Student: The target is dTDP-4-dehydrorhamnose 3,5-epimerase.

Target sequence: MKSEIEGVIVRYLKQYNDDRGWLVELFRQDEIGSGVCPVMSYVSLTRPGIVRGPHEHKDQTDLFCFIGPSTFRLYLWDNRKESSTFGNSIKLDLGEDRWAAVIVPPGVVHGYKNIGSRDGLVYNAANRLYAGEGRNEPVDEIRHEDDTNSPFKIEN

Starting minibinder: MNYSDLTPEEREEVRQALEREVDENPEKYAAGTKQTAANALYNVSKKLGVTVLTAGEAEELIDYIMELFKR

Predicted complex (target, then binder):
């Protein structure tokens, strides 16, 4: 039985194939719901067995795209005390075997582990600029991996 | 539109549309993989305008399509 987290959206992505290769739309504004308005993006490479996060944002929504290489285990925890799903957690295995974009709202703690045998890529389309306009604002990131007492652990 | 807002009857219509998509397009879905199921879900969701799913709803529909591939 899978837990739910209010506001987390999973969008499985279509792989368009032809003789040249493939194409995937990572998102369309008219398909991802109001209030999810990406304004920047980045991609990161993560080696096998390596974890990124857990992190949390006060105001930022992430749109994480997992289209391979490799497979990532995405961990989510609802840390919003006012949420009807407060305290719920989800694990999803996403990447080269099934492509997905996941919308992660503020207050949902998130991290992912490369559980495959190859270097993997994760794309993110965030609705806030990192460090704000001109990089003149504090970074909206709470880093839970630095807290030894954190209940948000990524382990096997 | 949110899949969560559908009635049980409307959710059954989504499942029936998935079944038709798979049955009527065997060449599209011959590989029978999870990515192939994702393609089927995307195609039907787009046709019906039901593109917003929770994690649990998305997994349930993928599992349903994977069962359709086994028939």
């Amino acid at each position: 039985m899978k837990s739910e987290i209010e506001g987390v959206i999973v969008r499985y992505l279509k792989q368009y194939n032809d003789d040249r290769g493939w194409l995937v739309e990572l998102f369309r504004q008219d398909e991802i719901g109001s209030g999810v308005c990406p304004v920047m993006s980045y991609v990161s490479l993560t080696r096998p067995g390596i974890v990124r996060g857990p992190h949390e944002h006060k105001d930022q929504t992430d749109l994480f795209c997992f289209i391979g290489p490799s497979t990532f285990r995405l961990y989510l925890w609802d840390n919003r005390k006012e949420s009807s799903t407060f305290g719920n957690s989800i694990k999803l295995d996403l990447g080269e075997d099934r492509w997905a974009a996941v919308i992660v709202p503020p207050g949902v703690v998130h991290g992912y582990k490369n559980i495959g045998s190859r270097d993997g890529l994760v794309y993110n389309a965030a609705n806030r600029l990192y460090a704000g306009e001109g990089r003149n604002e504090p970074v909206d990131e709470i880093r839970h991996e630095d807290d030894t007492n954190s209940p948000f652990k990524i382990e096997n | 539109m949110n899949y969560s807002d559908l009635t049980p009857e409307e959710r059954e219509e989504v499942r029936q549309a998935l079944e038709r998509e798979v049955d009527e397009n065997p060449e599209k879905y011959a590989a029978g993989t999870k990515q192939t199921a994702a393609n089927a879900l995307y195609n039907v969701s787009k046709k019906l305008g039901v593109t917003v799913l929770t994690a649990g709803e998305a997994e349930e529909l993928i599992d349903y399509i994977m069962e359709l591939f086994k028939r």

Every structure and binding outcome here is computed, and nothing is measured. How does the first round, A55R in the binder, turn out?

Tutor: It ranks far lower than the start. A55, on binder helix 3, sits in light contact with target E4, V8, V10, I90 and L92. With arginine, the binder has no reliable predicted placement, probably because a long, charged side chain fits poorly in this largely nonpolar spot.

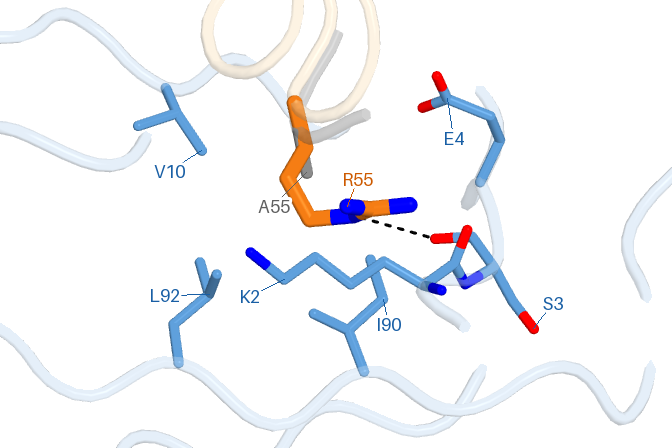
Binder A55R near target E4, V10, I90 and L92, with the old side chain gray, the new one orange and target residues blue. The close-ups each come from a single predicted structure, whose polar contacts are dashed; some don't hold up in repeat predictions, and the text doesn't count them.

Student: What about A58D, on the same helix?

Tutor: Predicted affinity is far lower. Alanine rests against target V10 and Y12, whereas aspartate leaves the binding mode uncertain. Burying a charge against those side chains would likely be costly.

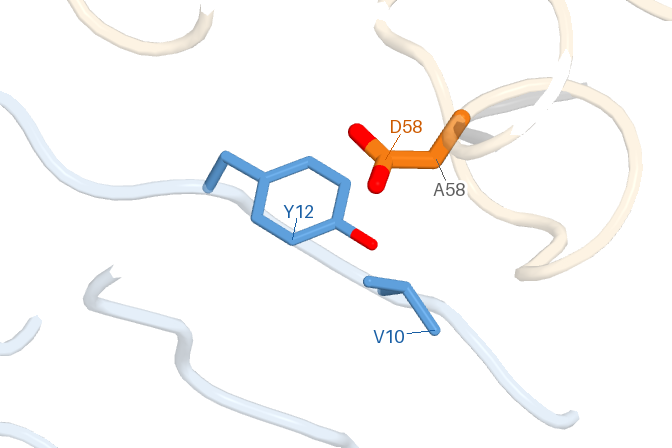
Binder A58D, overlaid on the earlier design's pose, with target V10 and Y12.

Student: How does Q35K on helix 2 fare?

Tutor: It is expected to hurt badly. Glutamine hydrogen-bonds to the backbone of target L13 and W99 and lies against Q15 and W99, while its own backbone bonds to that of target D97. Lysine yields no dependable arrangement, perhaps because its side chain cannot both donate and accept hydrogen bonds.

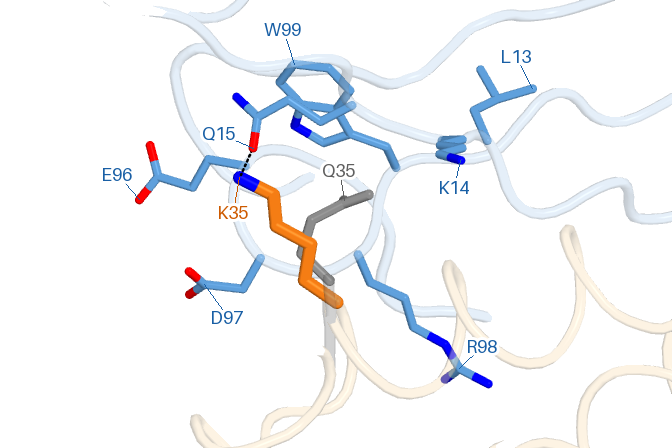
Binder Q35K among target L13, Q15, D97 and W99.

Student: And E59V, on helix 3?

Tutor: That ranks lower. Glutamate forms a salt bridge with target R98, hydrogen-bonds to Y12 and leans on L92. Valine only grazes Y12 and L92, and appears to lack the necessary reach and polarity.

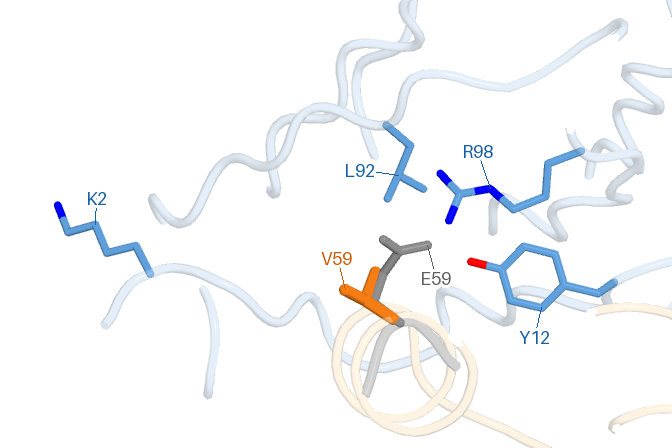
Binder E59V with target Y12, L92 and R98.

Student: What does Y42W do?

Tutor: It is predicted to destabilize the complex greatly. This helix 2 tyrosine lies against target K14 and hydrogen-bonds to E31. The tryptophan variant cannot be placed with confidence, and its extra bulk or missing hydroxyl could be responsible.

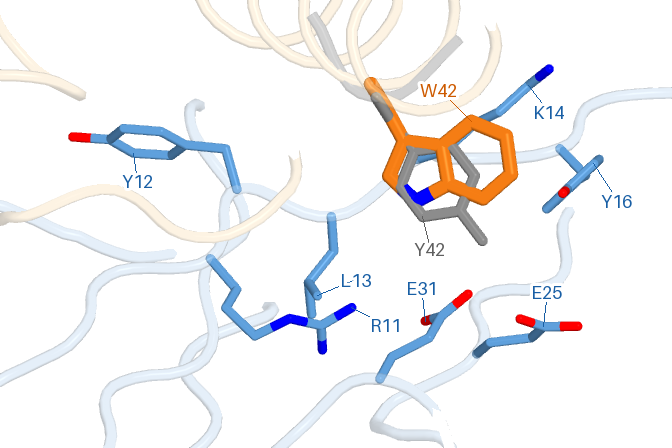
Binder Y42W beside target R11, K14, E25 and E31.

Student: And the neighboring replacement, N43D?

Tutor: It ranks far higher and becomes the current lead. Asparagine touches target K14 and hydrogen-bonds to it. Aspartate keeps the packing and forms a salt bridge, so adding a complementary charge in nearly the same shape plausibly explains the gain. Elsewhere, binder Y42 gains contact with target R11 and L13, binder A38 loses contact with target Y12, and binder K28 comes near the like-charged K14.

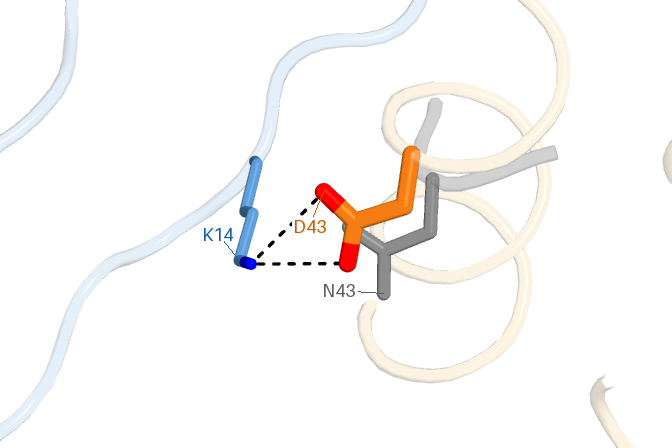
Binder N43D next to target K14.

Student: With D43 carried forward, what happens with N39M?

Tutor: Predicted affinity is far lower than the current lead's. N39, on helix 2, rests on target K14 and hydrogen-bonds to the Q15 backbone. Methionine gives no trustworthy model of the complex, possibly because it lacks the amide for that bond.

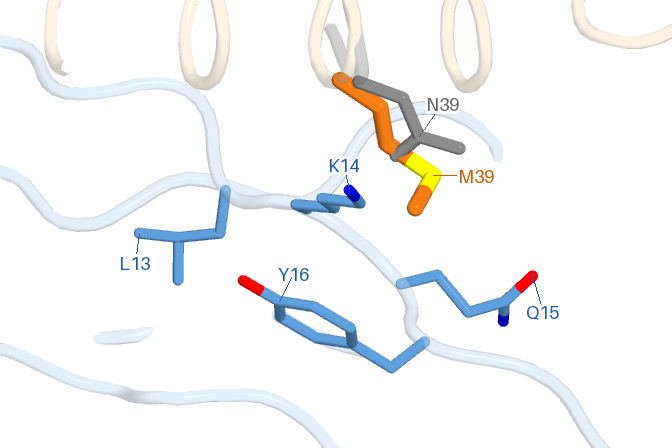
Binder N39M, overlaid on the earlier design's pose, with target K14 and Q15.

Student: What about N39T?

Tutor: It also ranks far lower. Threonine still meets target K14 but loses the Q15 bond, suggesting that polarity alone is insufficient. Binder Y42 also loses its packing with target R11 and L13, and binder S45 its bond to R11, although binder A38 regains contact with target Y12.

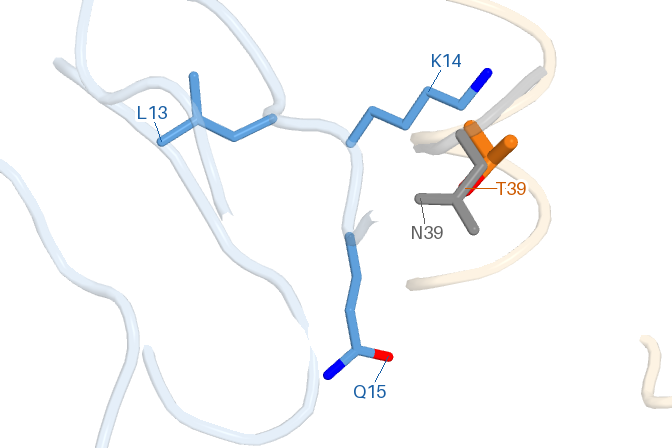
Binder N39T beside target L13, K14 and Q15.

Student: How does Q35K behave on the current lead?

Tutor: It is expected to hurt here too. Lysine stays against target W99 and hydrogen-bonds to Q15 and the E96 backbone. These bonds apparently cannot make up for glutamine's links to the backbone of target L13, D97 and W99.

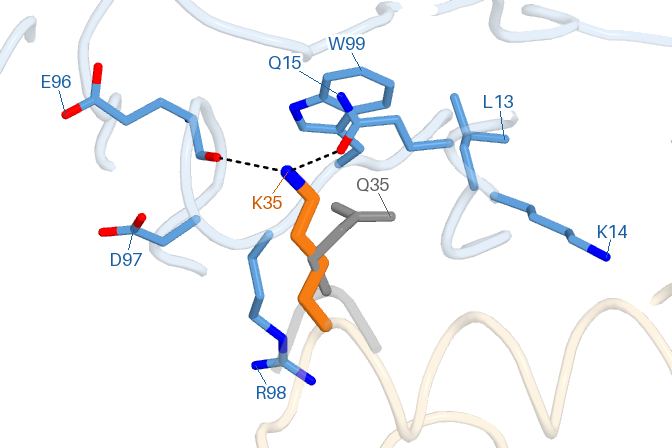
Binder Q35K with target L13, Q15, E96 and W99.

Student: And Q35Y?

Tutor: This one ranks far lower, and the binder's position becomes uncertain. A bulky ring probably cannot reproduce the amide's bonds to the backbone of target L13 and W99.

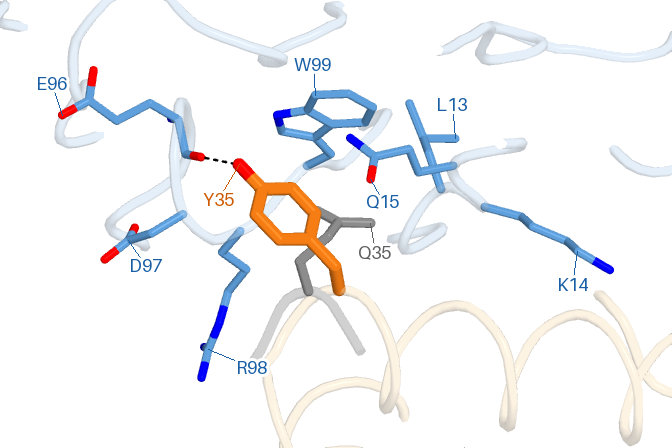
Binder Q35Y among target L13, Q15, D97 and W99.

Student: What comes of A55G?

Tutor: Predicted affinity is much lower. Alanine's faint contacts with target E4, V8, V10 and I90 give way to faint ones with V10, Y12 and L92, and binder Y42 loses its packing with target R11 and L13. The local contacts explain little, though glycine may loosen helix 3 or leave a small gap.

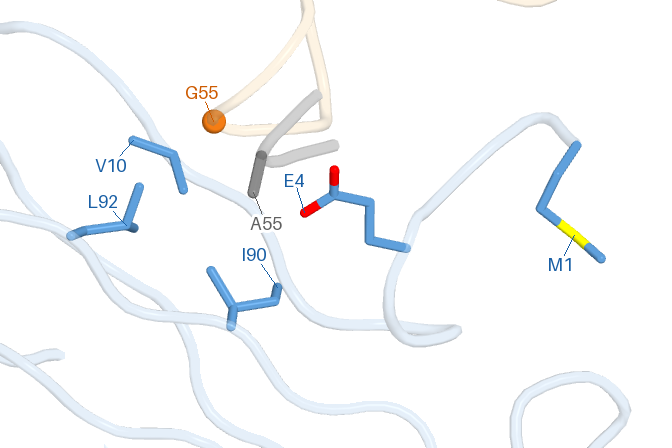
Binder A55G near target E4, V10, I90 and L92.

Student: How does the round with E59D go?

Tutor: It is predicted to destabilize the complex strongly. Aspartate retains the bond to target Y12 and the salt bridge with R98, but no longer lies against L92, which binder A55 now contacts. Binder Y42 loses contacts with target R11, L13 and E25. The shorter side chain may keep its partners only by shifting the binder.

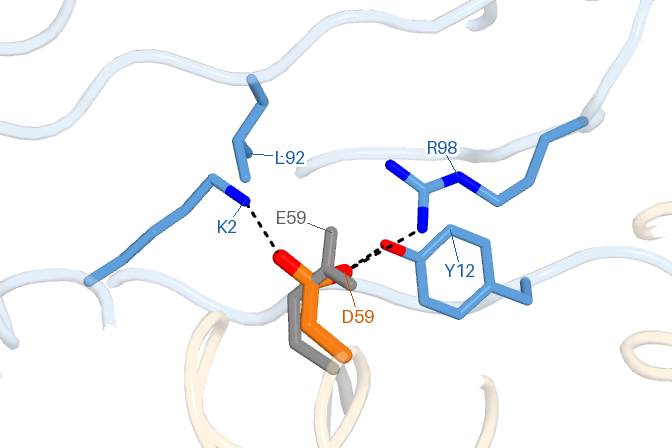
Binder E59D with target Y12, L92 and R98.

Student: What about A58K?

Tutor: It ranks far lower. Where alanine fits against target V10 and Y12, lysine produces no convincing bound arrangement. Since both charges fare poorly, the site seems to suit something small and nonpolar.

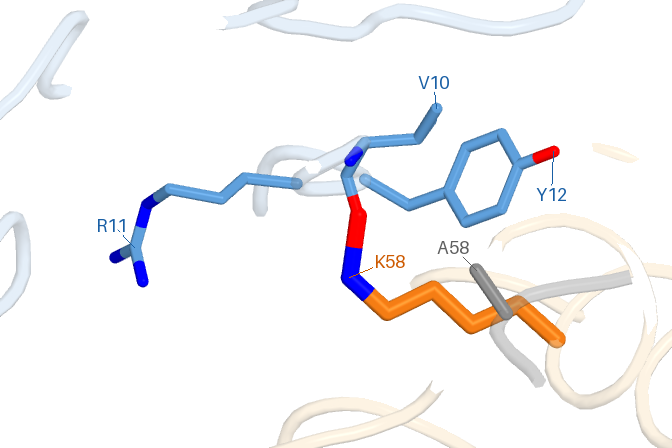
Binder A58K beside target V10, R11 and Y12.

Student: And N39V?

Tutor: That is expected to hurt a great deal. Valine touches target K14, but its side chain cannot bond to the Q15 backbone. Binder K34 also loses its packing with target R98, and binder Q35 its contacts with target Q15 and D97. All three replacements point to a need for asparagine's amide.

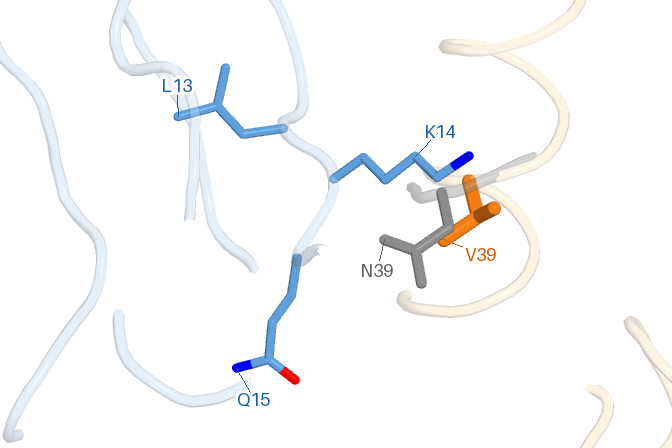
Binder N39V with target L13, K14 and Q15.

Student: What happens with K46V, further along helix 2?

Tutor: Predicted affinity is higher, making this the current lead. Lysine only brushes target R11, Y16 and E31, and valine brushes R11 and E31, so the contacts offer no clear explanation. Removing a positive charge near R11 might contribute.

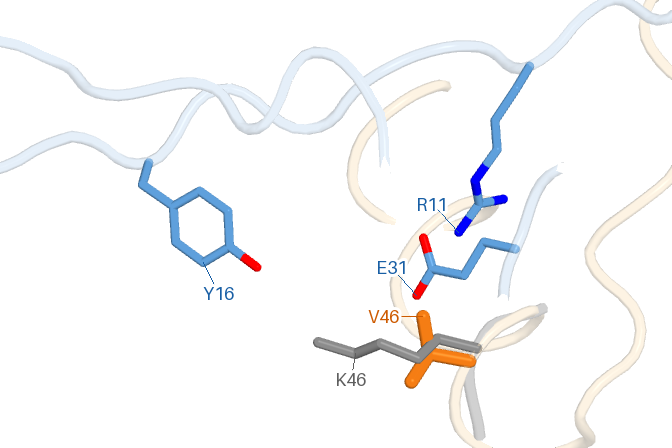
Binder K46V near target R11, Y16 and E31.

Student: With D43 and V46 in place, how does K34G do?

Tutor: It ranks about the same and is not kept. This helix 2 lysine lies against target R98 despite their like charges, while glycine only skims D97 and R98. Binder A38 gains contact with target Y12, and binder I62 with R98. Those gains and reduced repulsion may offset the lost packing.

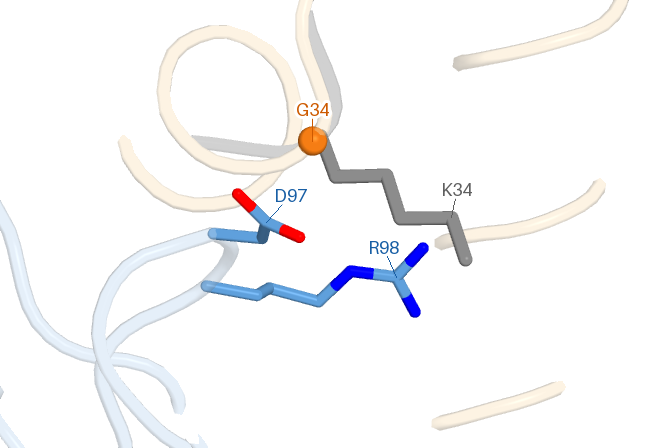
Binder K34G beside target D97 and R98.

Student: What about E60D, on helix 3?

Tutor: Predicted affinity is essentially unchanged, so the current lead stands. Glutamate has no consistent partner, whereas aspartate forms a salt bridge with target K2. Such a pair may add little if it is exposed to water.

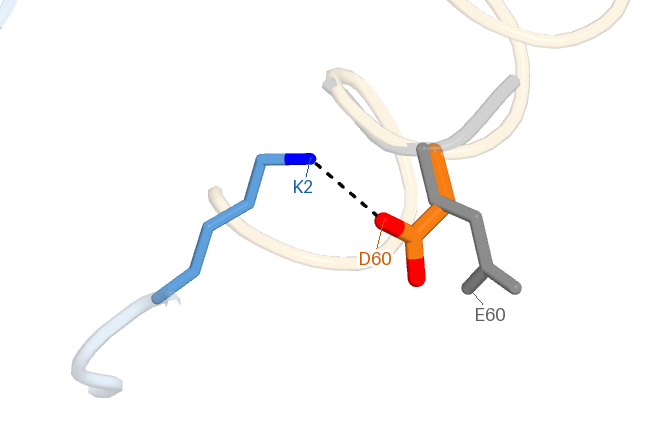
Binder E60D next to target K2.

Student: And L53I, in the loop before helix 3?

Tutor: It ranks lower. Both residues make the same backbone-to-backbone hydrogen bond with target V10, but binder V52 loses contact with target I32, and binder Q35 its backbone bond to target D97. Isoleucine branches close to the backbone, which may alter the loop's shape.

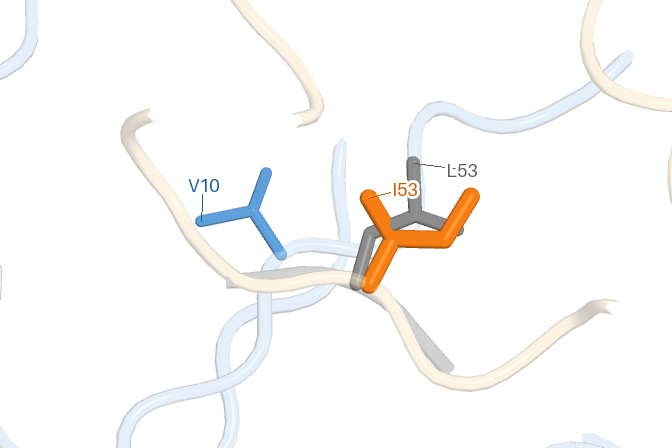
Binder L53I beside target V10.

Student: Which design is best overall?

Tutor: The one carrying N43D+K46V. It ranks far higher than the start, and its interface is predicted with confidence.

Its sequence: MNYSDLTPEEREEVRQALEREVDENPEKYAAGTKQTAANALYDVSVKLGVTVLTAGEAEELIDYIMELFKR

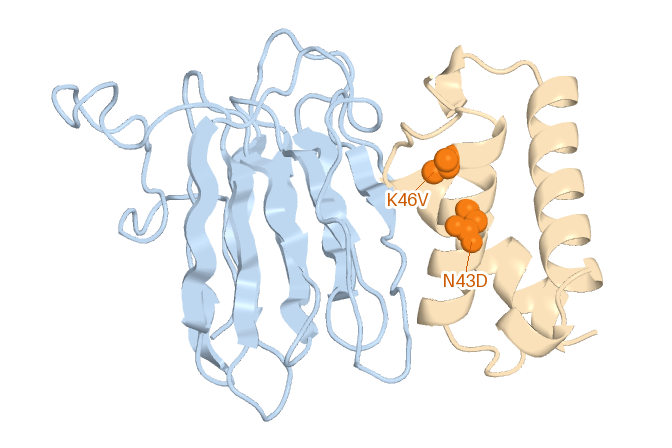
The whole final complex, with the target pale blue, the binder pale orange and the N43D+K46V side chains as orange spheres.

Student: What does this target want from a binder?

Tutor: On binder helix 2, the predictions favor amides that bond to the target's backbone: Q35 for target L13 and W99, and N39 for target Q15. They also favor a negative charge at binder position 43 facing target K14, tyrosine at 42 spanning target R11, L13 and K14 while bonding to E25 and E31, and valine over lysine at 46.

In the binder's loop, they prefer leucine to isoleucine at 53, where the backbone pairs with target V10. On helix 3, they favor alanines at 55 and 58 near target V10, and glutamate's full length at 59 for target Y12 and R98. Binder positions 34 and 60 tolerate the replacements tried.

The predictions argue against charged side chains at binder positions 55 and 58, glycine at 55, tryptophan at 42, a shorter residue at 59, and giving up the amide at 35 or 39.